The target was a bacterial protein of the Dabb family, named for its dimeric alpha-beta barrel fold. The binder was a nanobody, numbered here sequentially along its chain rather than by an antibody scheme.

Target sequence: MFVHIFAFKWNDGATAAHIAAAKAAVVAFKDTCPGLVDVFIGENVSANSPGYTTSAAMLFTDRAAYDAYVVHPDHQALLGWLVPLIDPLEIDFEA

Starting nanobody: QVQLVETGGGLVQPGGSLRLSCAASGFTDDIDLIGWARQVPGKGLEWVSYIILDGSAFYQDSVKGRFTISRDNAKSTVYLQMNSLKPEDTAVYYCATVSVDDGTGRGYHSWGQGTQVTVSS

This is the structural model for those sequences.
């Protein structure tokens, strides 16, 4: 199992619609990315990570499934509009 | 339940154009995005374009500048105008919706039956 965790700080250009769309797009990867077992994305309620208001966990069968996701057209399309709006934090590990 | 019906697929020569339509009916509350995914022969399923709640449109890189998504809210219909079609665009195109339950973080999906687009000489 390869676990990909991320969280976002949202820049001033981001709207509530962008936040909702990012969550929906990340969930949509379950439909199109082989080896993506499960996805969770939601509001970060921790007091210990100020500014990282959106957080997610993506569970892949193995590293190869994660590597395929990285280059998947859906991921690239999301990054095309998302990257200018966020300051990301990523945590990745094998489980 | 949201029901989605696609029309407008067909056979077209390279460089040609098609317009796909997706009529949505039933319970449409809480849809976070609606758009088009395609199943490319020999490859997996991929999102092509979608519209979010504020009407902003997003496109995968391979279709930017050639495809335009639009929505007619009065008709509950989403369109995909496909110009400058290439053989690589050959696929079954699906209208699809995604919503996210804020309480659980889980997604909910609805899919149409698909419409075939074939780009060939």
């Amino acid at each position: 199992m390869f676990v990909h965790i991320f969280a976002f700080k949202w820049n001033d250009g981001a709207t509530a619609a962008h936040i909702a769309a990012a969550k929906a797009a990340v969930v949509a990867f379950k439909d199109t990315c082989p080896g993506l077992v499960d996805v969770f994305i939601g509001e970060n309620v921790s007091a210990n990570s100020p500014g990282y208001t959106t957080s997610a966990a993506m569970l892949f069968t193995d590293r190869a499934a994660y590597d395929a996701y990285v280059v998947h057209p859906d991921h690239q399309a999301l990054l095309g509009w998302l990257v200018p709006l966020i300051d990301p934090l990523e945590i990745d590990f094998e489980a | 339940q949201v029901q989605l019906v696609e029309t407008g697929g067909g056979l077209v020569q390279p460089g040609g154009s098609l317009r796909l339509s997706c009529a949505a009916s039933g319970f449409t509350d809480d849809i976070d995005l609606i758009g088009w995914a395609r199943q490319v022969p020999g490859k997996g399923l991929e999102w092509v374009s979608y519209i979010i709640l504020d009407g902003s449109a997003f496109y995968q890189d391979s279709v930017k500048g050639r495809f335009t998504i639009s929505r007619d809210n009065a008709k509950s219909t989403v369109y995909l105008q496909m110009n400058s079609l290439k053989p690589e665009d050959t696929a079954v195109y699906y209208c699809a919706t995604v919503s996210v339950d804020d309480g659980t973080g889980r997604g909910y999906h609805s899919w149409g039956q698909g419409t075939q687009v074939t780009v060939s000489s």

The site was mostly helical. One stretch of the target, from A17 to T32, presented an alanine-rich surface along with K23, V27 and D31, and a second contributed P73, D74 and W81. The starting nanobody met this surface with all three CDR loops and several framework residues.

All structures were predicted, and every verdict on binding was computed from them rather than measured. Each candidate was made from, and compared with, the best design so far, called the baseline.

## Candidate 1: S56E

S56, in the binder's CDR2, had no steady contact with the target. The model suggested that S56E enhanced recognition, and this candidate became the baseline. The glutamate formed a hydrogen bond to target H18, probably because its longer side chain could reach a partner that serine could not. Binder I52 also came to rest against H18, and binder Q60 against target P73.

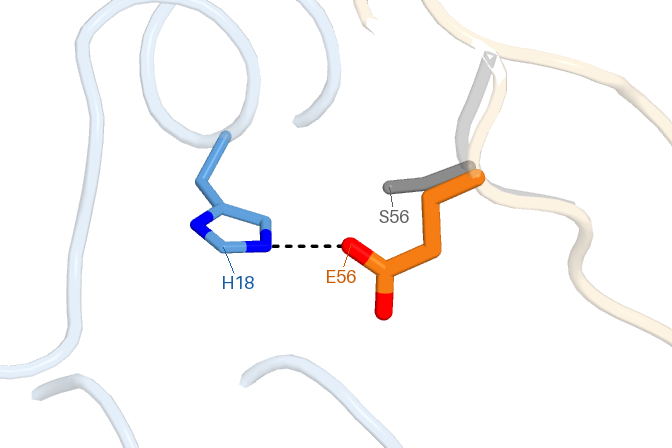
S56E beside target H18, with the old side chain in gray, the new one in orange and target residues in blue. These views use one predicted model apiece and draw its polar contacts as dashes; the description keeps to bonds found in a majority of the models.

## Candidate 2: G105W

G105, in CDR3, only grazed target I41. When G105W was modeled, the complex was severely destabilized. No reliable binding arrangement emerged. Glycine allows backbone angles that other residues resist, so tryptophan may have distorted the loop or simply lacked room.

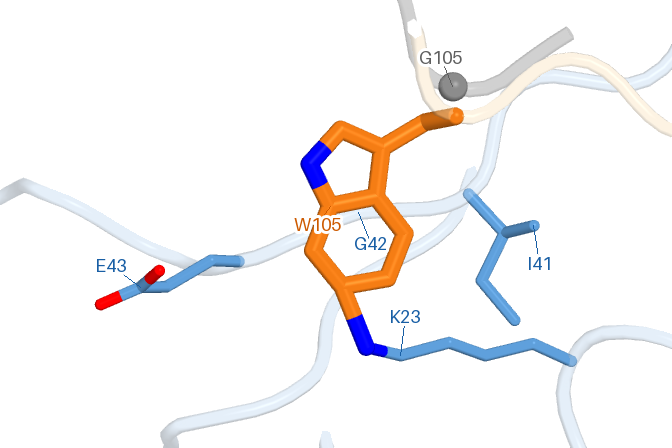
G105W with target K23, I41, G42 and E43.

## Candidate 3: D32F

D32, in CDR1, lay against target A20. D32F made a binder that was likely much poorer than the baseline. The model could not place it on the target with confidence. Although an alanine-rich surface might seem to invite a hydrophobic partner, the ring was perhaps too large, or the aspartate helped shape CDR1.

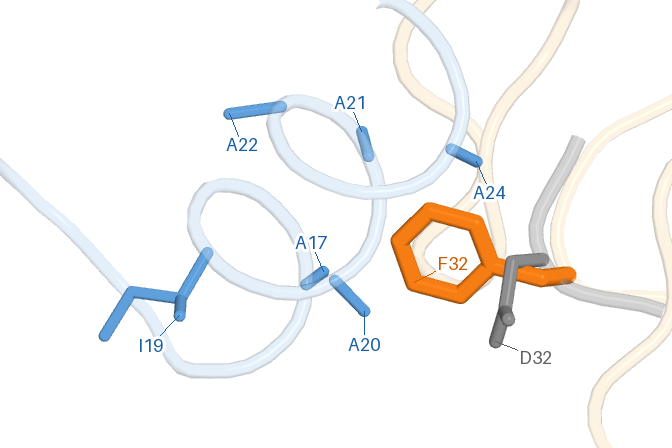
D32F laid onto the baseline's pose, with target A17, A20, A21 and A24 among the residues drawn.

## Candidate 4: I31V

I31, also in CDR1, made no lasting contact with the target. Checked in silico, I31V looked like an upgrade, and it joined S56E in the baseline. Valine made no lasting contact either, but nearby L33 gained packing against target A21. Any benefit was presumably indirect, with the smaller side chain letting the loop settle differently.

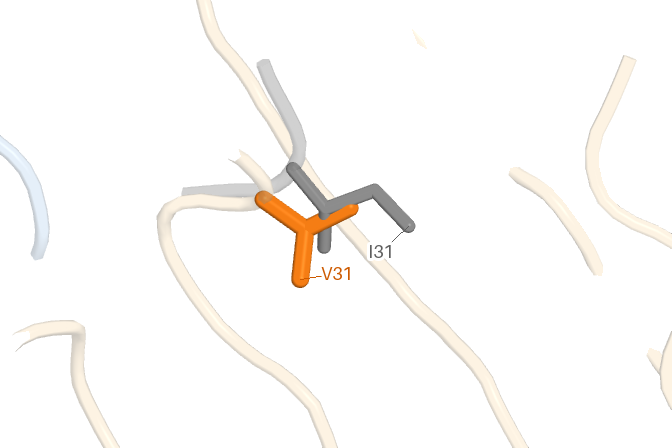
I31V, with no target residue close enough to be drawn.

## Candidate 5: D54S

D54, in CDR2, rested on target A17. Once D54S was introduced, the nanobody was predicted to bind far more weakly. It had no dependable position on the target. The modest original contact did not explain so large an effect, though the carboxylate may have supported the CDR2 turn.

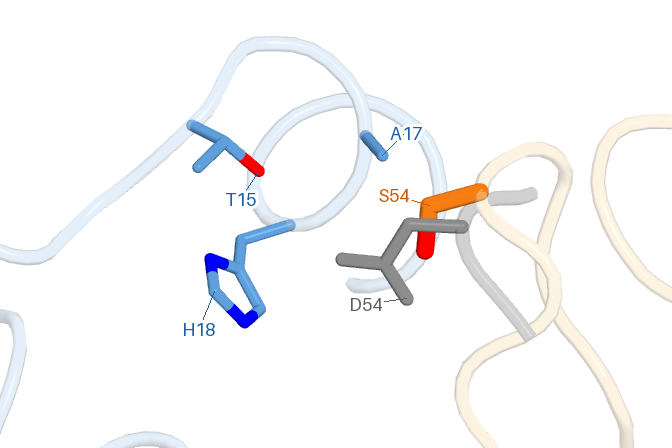
D54S with target T15, A17 and H18.

## Candidate 6: F58G

The ring of F58, in CDR2, packed against target W81. Following F58G, the complex showed greatly impaired binding in the prediction. No convincing docked structure remained. Glycine removed the whole side chain, which probably cost the aromatic packing on W81 and may also have loosened the binder's backbone.

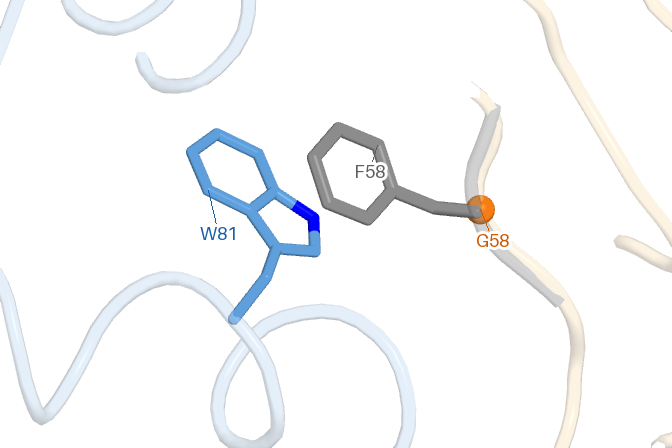
F58G laid onto the baseline's pose, beside target W81.

## Candidate 7: L53Y

L53, in CDR2, sat against target A17. The model suggested that L53Y hindered recognition. Tyrosine still packed on A17, so the contacts alone did not account for the decline. A broad, rigid ring may have fitted this spot less comfortably than leucine.

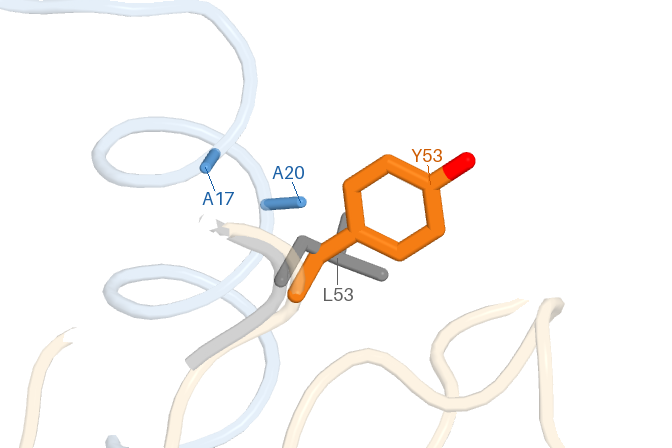
L53Y with target A17 and A20.

## Candidate 8: G107F

G107, in CDR3, lightly brushed target V27. When G107F was modeled, the complex was strongly destabilized. The nanobody's placement became uncertain. As at position 105, a large aromatic residue had replaced a glycine, and either crowding or a change in loop shape could have been responsible.

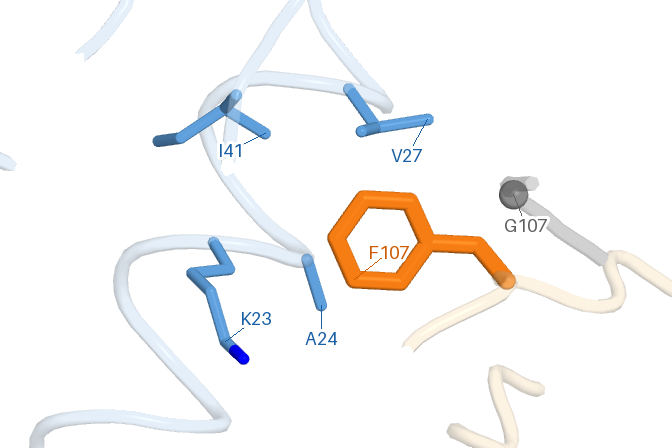
G107F laid onto the baseline's pose, with target K23, A24, V27 and I41.

## Candidate 9: E56L

Binder E56 held the hydrogen bond to target H18. With E56L, the nanobody was likely a far poorer binder than the baseline. Leucine packed on H18 but could not hydrogen-bond to it. Binder D32, L33 and I52 lost their contacts with target A20, A21 and H18, respectively, while binder W47 and V98 gained contacts with A28 and V27. This shift suggested that the polar link had helped seat CDR1 and CDR2 on the helix.

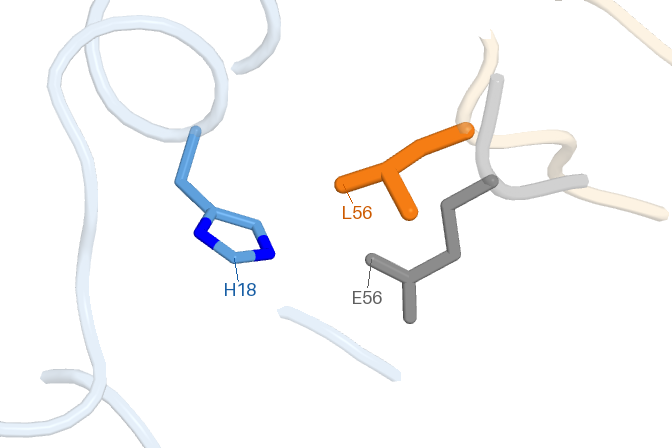
E56L beside target H18.

## Candidate 10: Y50F

Y50, in CDR2, formed a hydrogen bond with target W81. In silico, Y50F looked like a major downgrade. The model found no trustworthy complex. Because phenylalanine differs from tyrosine only in lacking the hydroxyl, the result pointed to that group, and probably its bond to W81, as important.

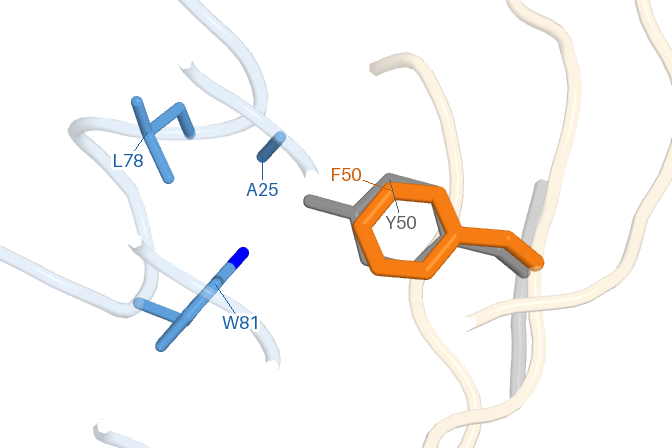
Y50F with target A25, L78 and W81.

## Candidate 11: L53P

This mutation returned to binder L53 and its contact with target A17. Once L53P was introduced, the expected binding was weaker. Proline kept the contact, as tyrosine had. Its ring restricts the backbone and reaches less far than leucine, either of which might have compromised the fit.

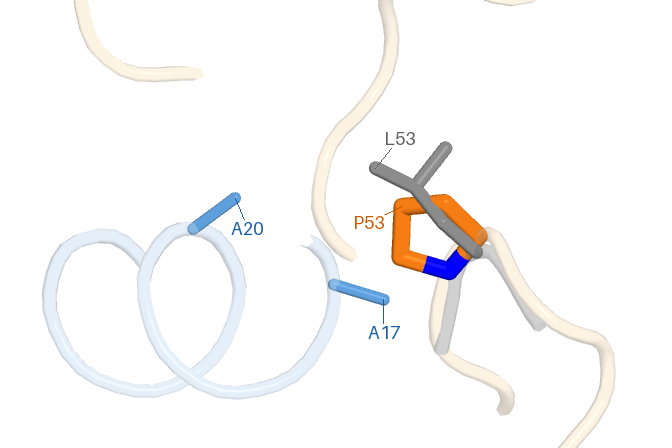
L53P with target A17 and A20.

## Candidate 12: L33Y

L33, in CDR1, nestled against target A21, A24 and A25. Following L33Y, modeled binding was severely impaired. No well-defined complex was obtained. These alanines formed a low, nonpolar patch on the helix, and the longer tyrosine, with its polar tip, probably could not fit where leucine had.

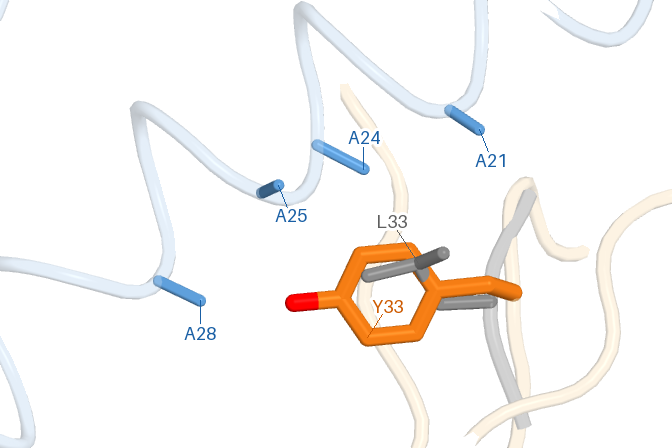
L33Y with target A21, A24, A25 and A28.

## Candidate 13: E56N

E56, the binder's hydrogen-bond partner for target H18, was next changed to asparagine. The model suggested that E56N greatly hindered recognition. Asparagine scarcely reached H18. The contacts of binder D32, L33 and I52 that had disappeared with leucine were lost again, and binder W47 again gained target A28. Polarity alone was apparently insufficient: serine, leucine and asparagine all lacked glutamate's combination of length and negative charge.

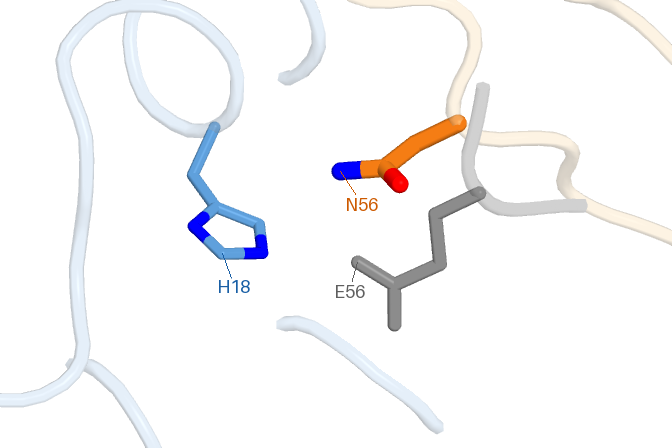
E56N beside target H18.

## Candidate 14: Y50K

Binder Y50, hydrogen-bonded to target W81, was replaced by lysine. When Y50K was modeled, the complex was sharply destabilized. As with phenylalanine, no credible binding mode appeared. Lysine lacks the ring and cannot accept a hydrogen bond from a tryptophan NH. Both results were consistent with a need for a hydroxyl held in place by an aromatic ring.

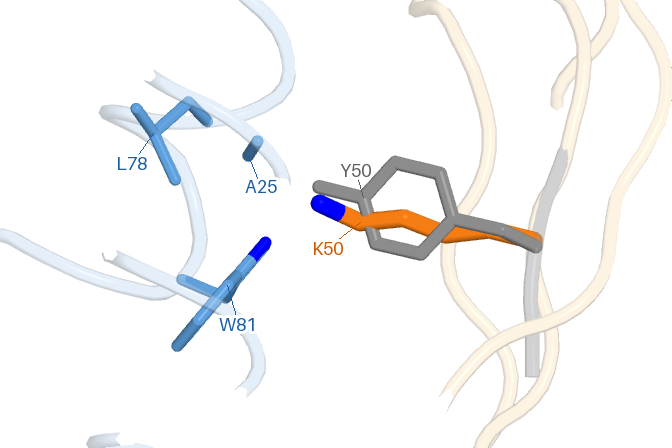
Y50K laid onto the baseline's pose, with target A25, L78 and W81.

## Candidate 15: L53M

Methionine took the place of binder L53, which leaned on target A17. L53M gave a binder likely on par with the baseline, so leucine was retained. Methionine touched A17 only lightly. Its flexible, nonpolar chain of similar size may have made it an adequate substitute, and close packing on A17 did not seem essential.

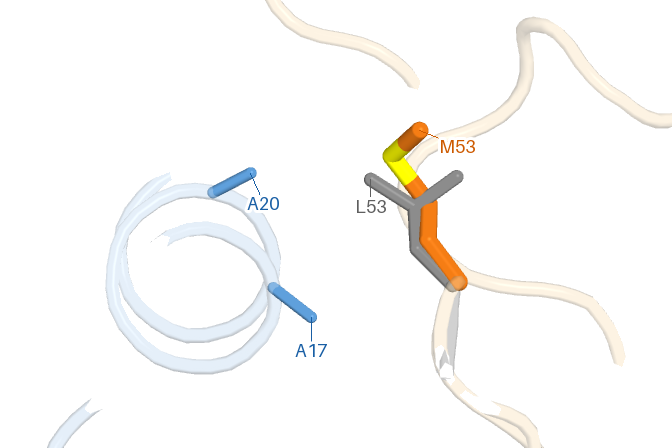
L53M with target A17 and A20.

## Candidate 16: L53D

L53D put a negative charge where the binder's leucine met target A17. Checked in silico, it looked like a downgrade. Aspartate kept no steady contact with the target. A short, charged side chain probably had little to gain beside an alanine methyl group.

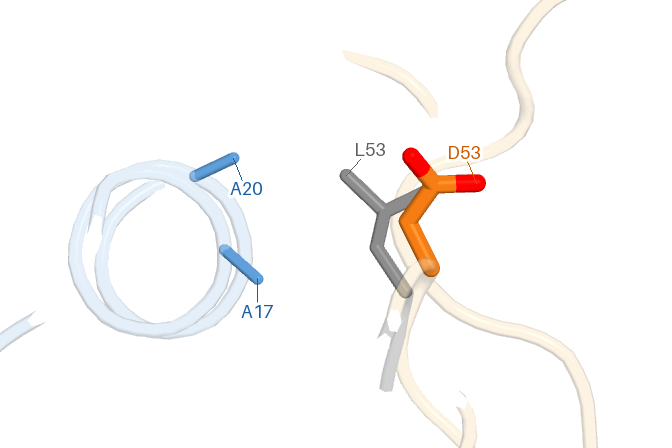
L53D with target A17 and A20.

## Candidate 17: H109S

H109, in CDR3, packed against target V27 and hydrogen-bonded to target D31. Once H109S was introduced, the nanobody was predicted to bind more tightly, and the mutation was carried into the baseline. Serine barely met D31, and binder L33 lost its contact with target A21. However, framework residue L45 gained a backbone hydrogen bond to target H72. The smaller side chain may have let the framework settle closer, which would explain how giving up a direct hydrogen bond could help.

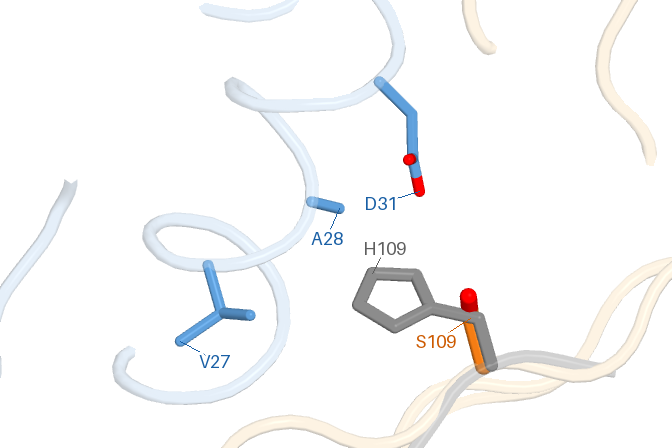
H109S with target V27, A28 and D31.

## Candidate 18: L53F

Binder L53, still resting on target A17, was changed to phenylalanine. Following L53F, the complex showed impaired binding in the model, and the baseline stood. The ring spread over target A16, A17 and A20. Elsewhere, binder E46 gained packing on target P73, while binder R106 formed a salt bridge with D38 and packed on F40. These added contacts did not explain the decline, although it agreed with the tyrosine result in suggesting that rings fitted poorly here.

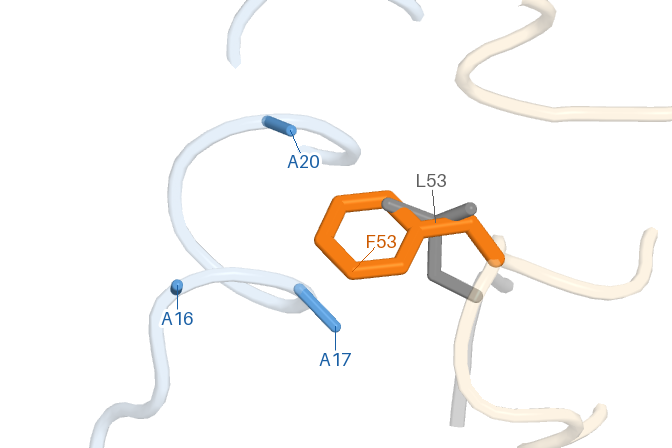
L53F with target A16, A17 and A20.

## What the predictions favored

The best design combined S56E, I31V and H109S. It was predicted to bind far better than the starting nanobody, and its interface was modeled with confidence.

Final nanobody: QVQLVETGGGLVQPGGSLRLSCAASGFTDDVDLIGWARQVPGKGLEWVSYIILDGEAFYQDSVKGRFTISRDNAKSTVYLQMNSLKPEDTAVYYCATVSVDDGTGRGYSSWGQGTQVTVSS

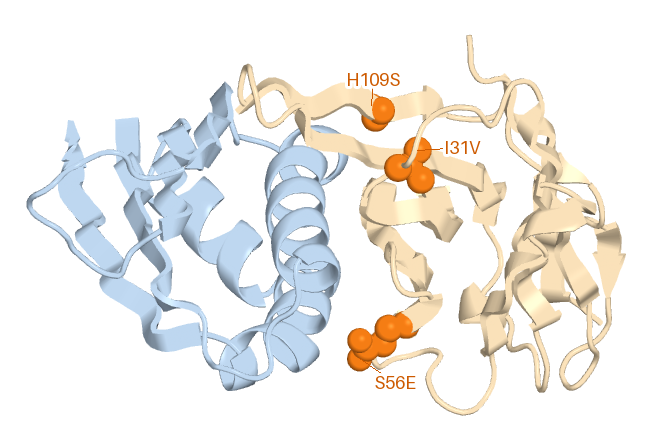
The final complex, with the target in pale blue, the binder in pale orange and the side chains that differ from the start as orange spheres.

Against the target's alanine-rich helix, the predictions favored moderately sized side chains: leucine at binder position 33, leucine or methionine at 53, and aspartate at 32 and 54. Binder I52, V98 and V100 also packed on this helix, and D102 formed a salt bridge with target K23. The framework added contacts from L45, W47, Q60 and W111 to target T32, H72, P73, D74 and D31. None of these additional binder positions was mutated, so their preferences remained untested.

The model also favored specific partners for target H18 and W81. H18 was best served by a glutamate at binder position 56, long enough to hydrogen-bond to it. W81 called for both the hydroxyl of binder Y50 and the ring of F58. Smaller residues were preferred at binder positions 31 and 109, valine and serine respectively, apparently through adjustments elsewhere in the interface.

The changes to avoid, according to these predictions, were aromatic residues at binder positions 32, 33 and 53 or in place of G105 and G107, proline or aspartate at 53, serine at 54, and any loss of the interactions with target H18 and W81.